# Fitting a helical minibinder to a STAS/SEC14 domain

The site on this STAS/SEC14 domain-containing protein from Eisenbacteria bacterium posed a problem of mixed chemistry. Its helices presented nonpolar side chains among lysines and arginines, and a neighbouring loop offered polar backbone groups. A binder had to cover the greasy surface without stranding charged or hydrogen-bonding groups away from water.

Target sequence: MPVTYALVGPLLKLDLEGHYRPKDIVAQFLAGLADPSCPNRVALLLDVTRSESLETRAPHEIRRIAQFLGPYHARIGGRCAVVARTDVHFGLSKMGSVYSEAVGVRAAVFRDCKSALDWLGVQSEV

Starting binder sequence: SSEDERLIRRAIRESDRLERKYERGEISDERFSDLHFKLGPIVDAFKQIMKSSPEERERKIERFFEINRPQLRKLLDELA

Predicted starting complex, target first:
């Protein structure tokens, strides 16, 4: 599956890989929250480093993804970390972070997973 | 619950109805994209949960409605 979730302690990690629709991200997010092992409050991380779809997204598509989190802001502690390697992915993710502010979600974009986990306050697994 | 069952059945029907209205030209591209994007992923998440094993499915459904019931009610009221 091109969009998957993993739960590791307090972390809900979405891996966006290859080709997927914007709505597939949200569906996996919601499936992750519904997982019986998911705590009531998660640290949310989006890894877009292997996405082949993000670079083709229109701004309104990025807005919809970012703003969908609004109703769920309490369950993610009001924060979302994004891991992006390329300049294009980084810039598009920064655009998303502007949209998420409008719905009470502070998003931050990082070039590596460790920095994102540090910002979320999640200890790295060995 | 019977309320949750009615809620999701209505959500599925409204998602399908929205697609038909769009195909017939009864709503704009922008309105269809906005409404479909809000409701569609919730319906898709429910359908994914229904593919779970019988042992896991009941708990996932319970959590699904705990998480999504307020948003489903809001969206369906807006579509009414």
């Amino acid at each position: 599956m091109p969009v998957t979730y993993a739960l590791v302690g307090p972390l809900l990690k979405l891996d966006l890989e290859g080709h997927y629709r914007p709505k597939d991200i949200v569906a996996q997010f919601l499936a992750g929250l519904a997982d019986p092992s998911c705590p009531n409050r998660v640290a949310l991380l989006l890894d877009v480093t292997r996405s082949e779809s993000l670079e083709t997204r229109a701004p309104h598509e990025i807005r919809r993804i970012a703003q969908f989190l609004g109703p769920y802001h309490a369950r993610i502690g009001g924060r979302c970390a994004v891991v992006a390697r390329t300049d294009v992915h980084f810039g598009l993710s920064k655009m998303g972070s502007v949209y998420s502010e409008a719905v009470g979600v502070r998003a931050a974009v990082f070039r590596d997973c460790k920095s994102a986990l540090d910002w979320l306050g999640v200890q790295s697994e060995v | 619950s019977s309320e949750d069952e009615r809620l999701i059945r209505r959500a599925i029907r409204e998602s399908d109805r929205l697609e038909r209205k769009y195909e017939r030209g009864e709503i704009s591209d922008e309105r269809f994209s906005d409404l479909h994007f809000k409701l569609g992923p919730i319906v898709d998440a429910f359908k994914q949960i229904m593919k779970s094993s019988p042992e896991e499915r009941e708990r996932k459904i319970e959590r699904f409605f705990e998480i999504n019931r307020p948003q489903l009610r809001k969206l369906l009221d807006e579509l009414a």

All structures and binding effects here were computed, not measured, and may be mistaken.

The 80-residue binder began with its second and third helices against the target. On helix 2, F37 lay among nonpolar groups, while D34 and D44 formed salt bridges with target R64 and K23. On helix 3, R63 hydrogen-bonded to the target's loop backbone and N68 to target Y72. Each variant carried one swap in the binder and was compared with the parent, the best design up to that point.

## F37→Q

The swap F37→Q was predicted to weaken binding greatly. The phenylalanine had rested against target P22, K23, V26, R64 and I65, a surface that includes the hydrocarbon stems of charged residues. With glutamine, the binder could not be placed reliably, so there were no new contacts to interpret. A flexible, polar amide was plausibly a poor substitute for the ring in this parent.

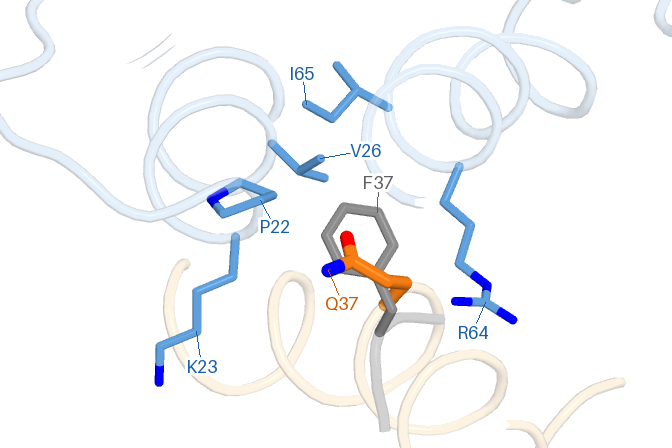
F37→Q beside target P22, K23, V26, R64 and I65, with the old side chain gray, the new one orange and target residues blue. Here and below, any dashes link polar atoms that lie close in one sampled model; only those that persist from model to model count as bonds in the text.

## Q48→M

With Q48→M, farther along helix 2, predicted affinity increased. Glutamine had hydrogen-bonded to target Q28, whereas methionine lay against both A27 and Q28. An exposed hydrogen bond often earns little because water can satisfy the same groups, so covering nonpolar surface may have been the better trade. M48 was carried forward.

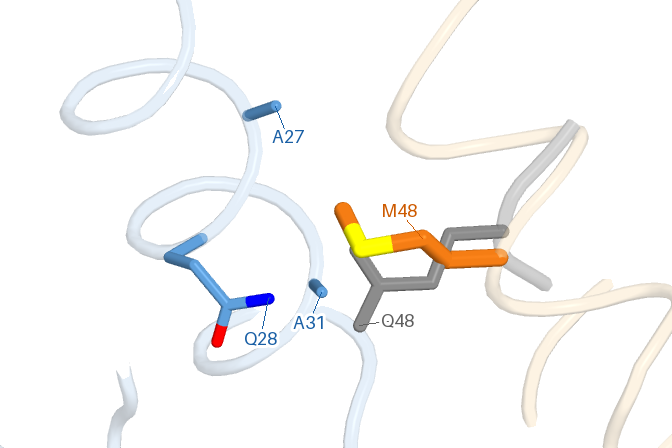
Q48→M shown with target A27, Q28 and A31.

## R63→M

R63→M made the binder much less likely to bind, by the model. On helix 3, arginine had hydrogen-bonded to the backbone of target L33, D35 and C38 and touched A34. Methionine kept only the A34 contact. The swap removed a positive charge near target R75, and binder H36 and I67 gained contacts, but binder A45 lost target L30. Losing the backbone bonds may have hurt in this parent, though one replacement could not show that they were indispensable.

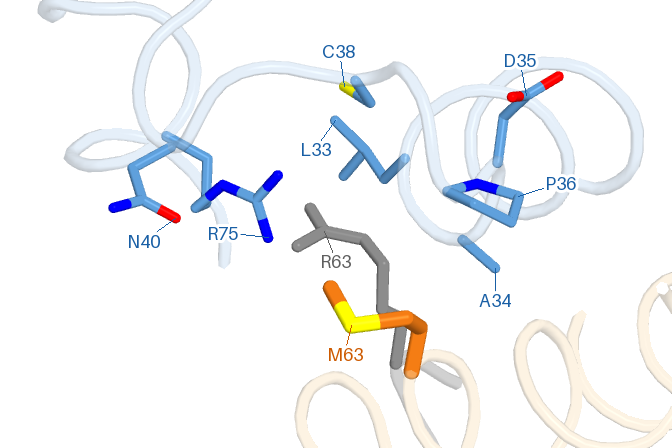
R63→M shown with target L33, A34, D35, P36, C38 and R75.

## K38→M

The K38→M variant was predicted to bind better. Lysine at this helix 2 position had made no lasting contact, while methionine reached target V26 and F68. An uncharged chain of similar length probably suited these hydrophobic neighbours. Binder I67 also gained target A34, although I42 and A45 left target L30 and the salt bridge from D44 to target K23 opened. M38 joined M48 in the parent.

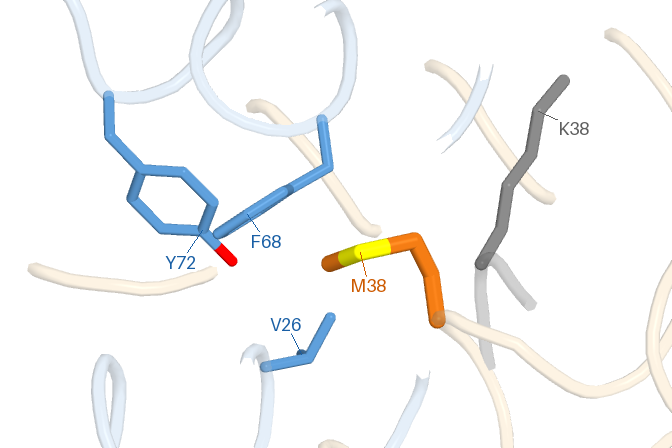
K38→M shown with target V26, F68 and Y72.

## F37→L

Predicted affinity decreased sharply with F37→L. Leucine still touched target P22, K23, R64 and I65, but missed V26 and F68, both of which the ring reached in this parent. Binder D34 picked up some packing against target R64. Hydrophobicity alone was evidently insufficient, and the shape of the side chain within this particular helix may have mattered.

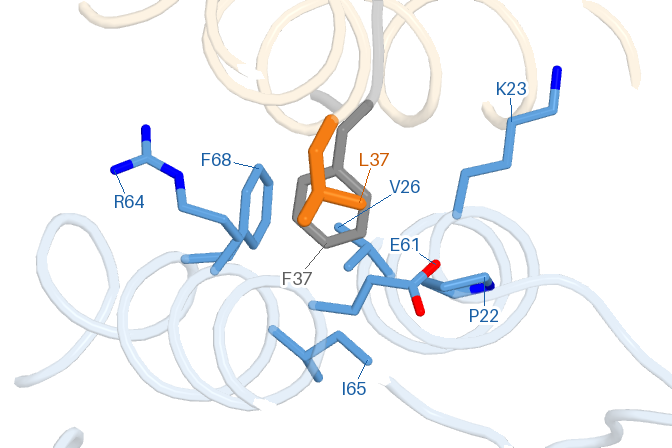
F37→L shown with target P22, K23, V26, R64, I65 and F68.

## P41→G

P41→G, in the middle of helix 2, was predicted to strengthen binding greatly. Proline had pressed against target V26 and A27, whereas glycine only grazed these residues and K23. The gains appeared nearby: binder H36 met target K23, I42 returned to target L30, and D44 recovered its salt bridge. Binder F37 and I67 lost target I65 and A34, respectively.

Proline is rigid and lacks the backbone NH that a helix normally uses for hydrogen bonding. Removing its ring may have let the helix settle more comfortably against the target. G41 passed into the parent.

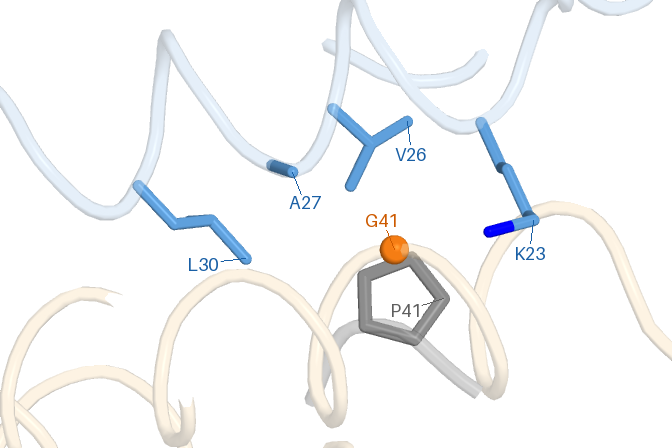
P41→G shown with target K23, V26, A27 and L30.

## Q71→E

Q71→E left predicted affinity about the same. On helix 3, glutamine had only brushed target P71 and Y72. Glutamate leaned more firmly on P71 but found no salt bridge for its charge, and binder M48 lost target Q28. The parent kept Q71.

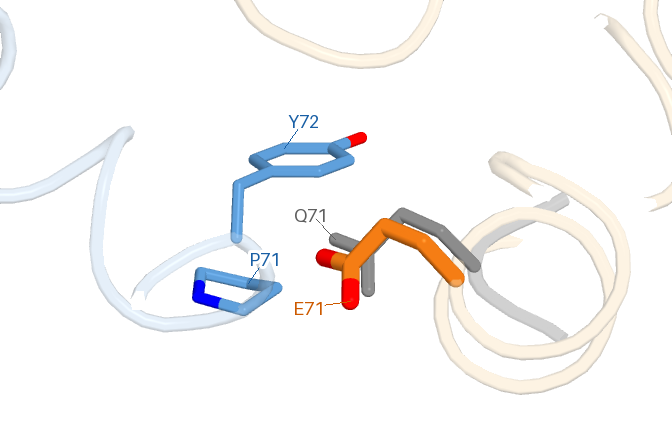
Q71→E shown with target P71 and Y72.

## I42→L

The I42→L variant was about as likely to bind as the parent, by the model. Both isomers sat on helix 2 against target L30, suggesting that this hydrophobic contact tolerated either branching pattern. I42 stayed.

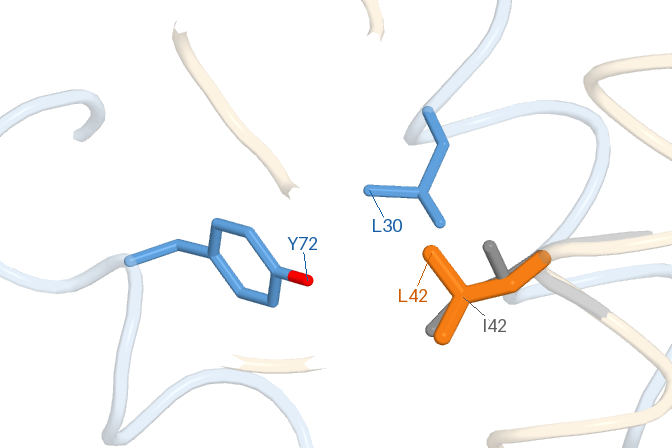
I42→L shown with target L30 and Y72.

## I67→T

No appreciable change in binding was predicted for I67→T. Isoleucine on helix 3 had contacted target L33, Y72 and R75. The smaller threonine kept Y72, gave up L33 and hydrogen-bonded to R75. Elsewhere, binder A45 and I49 gained target L30 and A34, while M48 lost target Q28. These gains and losses may have cancelled, and I67 was retained.

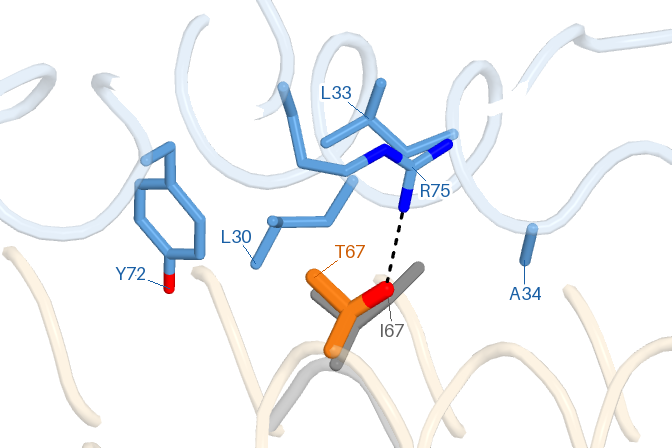
I67→T shown with target L30, L33, A34, Y72 and R75.

## G40→R

G40→R was predicted to weaken binding. Glycine on helix 2 had scarcely reached target K23. Arginine lay against that lysine, bringing two positive charges together, while binder H36 lost target K23 and M48 lost target A31. Repulsion and crowding were both plausible causes, and G40 remained.

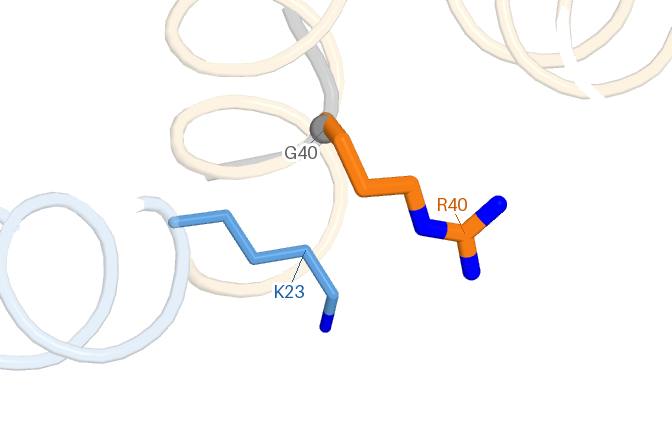
G40→R shown with target K23.

## M48→F

With M48→F, predicted affinity held roughly steady. In this parent, methionine touched target Q28 and A31. Phenylalanine kept A31 and exchanged Q28 for target M1. This patch seemed to accept either nonpolar shape without rewarding extra bulk, so M48 stayed.

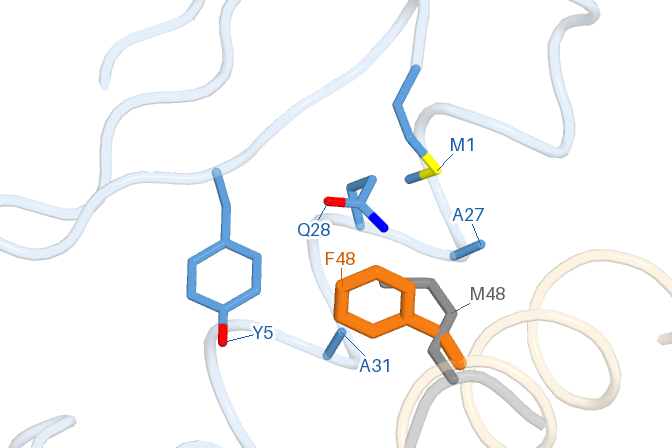
M48→F shown with target M1, Q28 and A31.

## E66→D

The E66→D variant was predicted to bind about as well as the parent. Both acids on helix 3 made only glancing contact with target R75, so shortening the chain probably had little to disturb. Binder F37 regained target I65, but the swap was not kept.

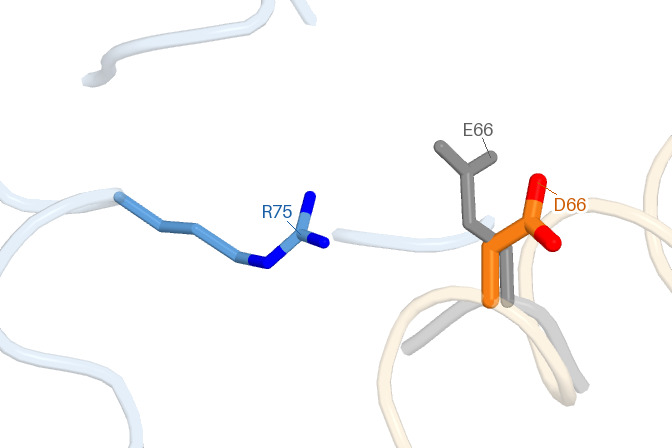
E66→D shown with target R75.

## R63→I

R63→I had little effect on predicted affinity. Arginine had been hydrogen-bonding to the backbone of target L33, A34, D35 and C38. Isoleucine gave up those bonds and rested on A34 and P36, while binder F37 again reached target I65.

Methionine had lost the backbone bonds too, at a large predicted cost. Isoleucine's added contact with P36 may have compensated, but the parent had also acquired M38 and G41, so side chain and background could not be separated. R63 was retained.

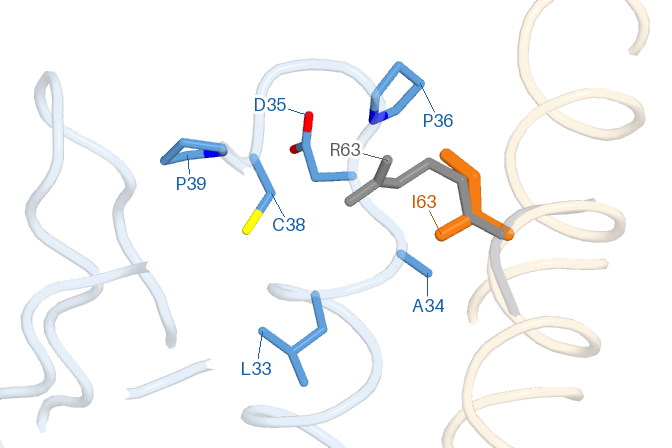
R63→I shown with target L33, A34, D35, P36 and C38.

## R59→I

By the model, R59→I left the binder no more or less likely to bind. Both side chains reached from helix 3 to target P36. Arginine's hydrocarbon stem could presumably serve this contact as well as isoleucine did, and R59 stayed.

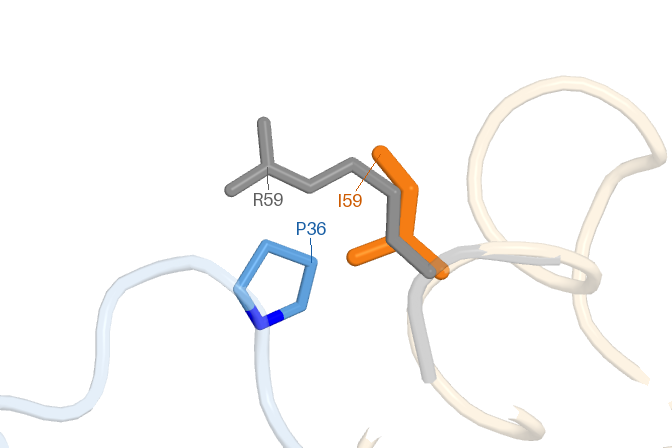
R59→I shown with target P36.

## F37→T

Predicted affinity increased with F37→T. The ring had touched target P22, K23, V26, R64 and F68, while threonine reached only P22 and R64, and binder M38 lost target V26. New salt bridges appeared elsewhere, from E19 on binder helix 1 to target R21 and from binder E30 to target R63.

The compact side chain may have allowed a shift that brought these charges together. Glutamine and leucine had fared very poorly here, but both had been tried with P41 still one turn away. The difference could therefore have reflected threonine's shape, the altered helix, or both. T37 was carried forward.

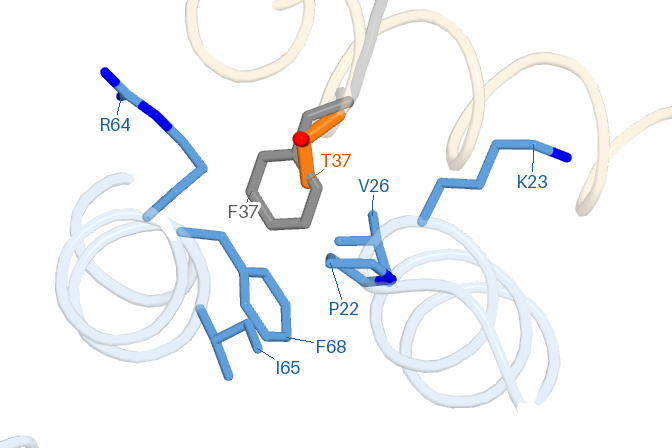
F37→T shown with target P22, K23, V26, R64, I65 and F68.

## Q71→E with T37

In the T37 parent, Q71→E again left predicted binding essentially unchanged. Glutamine and glutamate both lay against target P71, which offered no charged partner for the acid. Q71 remained.

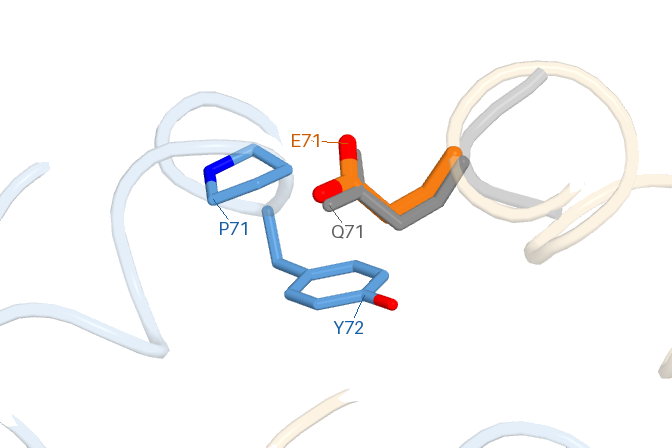
Q71→E shown with target P71 and Y72.

## The resulting design

The best design combined F37→T, K38→M, P41→G and Q48→M, all on helix 2. It was predicted to bind far better than the starting binder, and its interface was modelled with confidence.

Final binder sequence: SSEDERLIRRAIRESDRLERKYERGEISDERFSDLHTMLGGIVDAFKMIMKSSPEERERKIERFFEINRPQLRKLLDELA

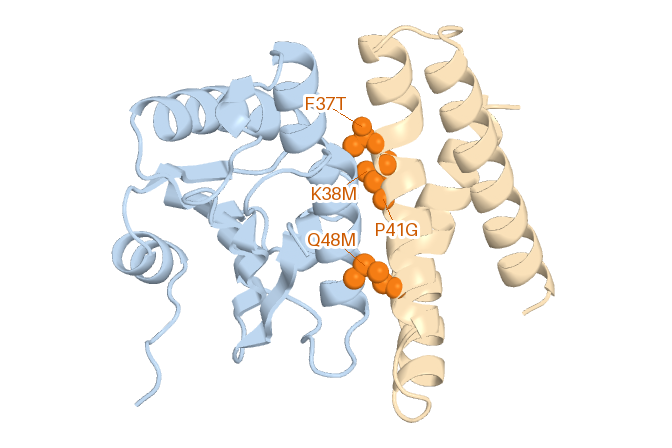
The whole final complex, with the target pale blue, the binder pale orange and side chains that differ from the start as orange spheres.

## What this target wants

The predictions favored nonpolar side chains along binder helix 2: methionine at 38, finally against target F68, P71 and Y72; isoleucine or leucine at 42 against L30; and methionine or phenylalanine at 48 against A31. Glycine was strongly preferred to proline at 41, and with it in place, threonine beat phenylalanine at 37. Binder E19, E30, D34 and D44 paired with target R21, R63, R64 and K23, although these acids were never swapped themselves.

On binder helix 3, position 63 accepted arginine bonding to the loop backbone or, in a later parent, isoleucine against target A34 and P36. Binder N68 hydrogen-bonded to target Y72, while positions 59, 66, 67 and 71 tolerated the alternatives tried.

The predictions argued against arginine at binder position 40 beside target K23 and, at least with P41 present, against glutamine or leucine at 37 and methionine at 63. Overall, they favored an unobstructed helix with hydrophobic side chains over the target's nonpolar surface and acids facing its positive charges.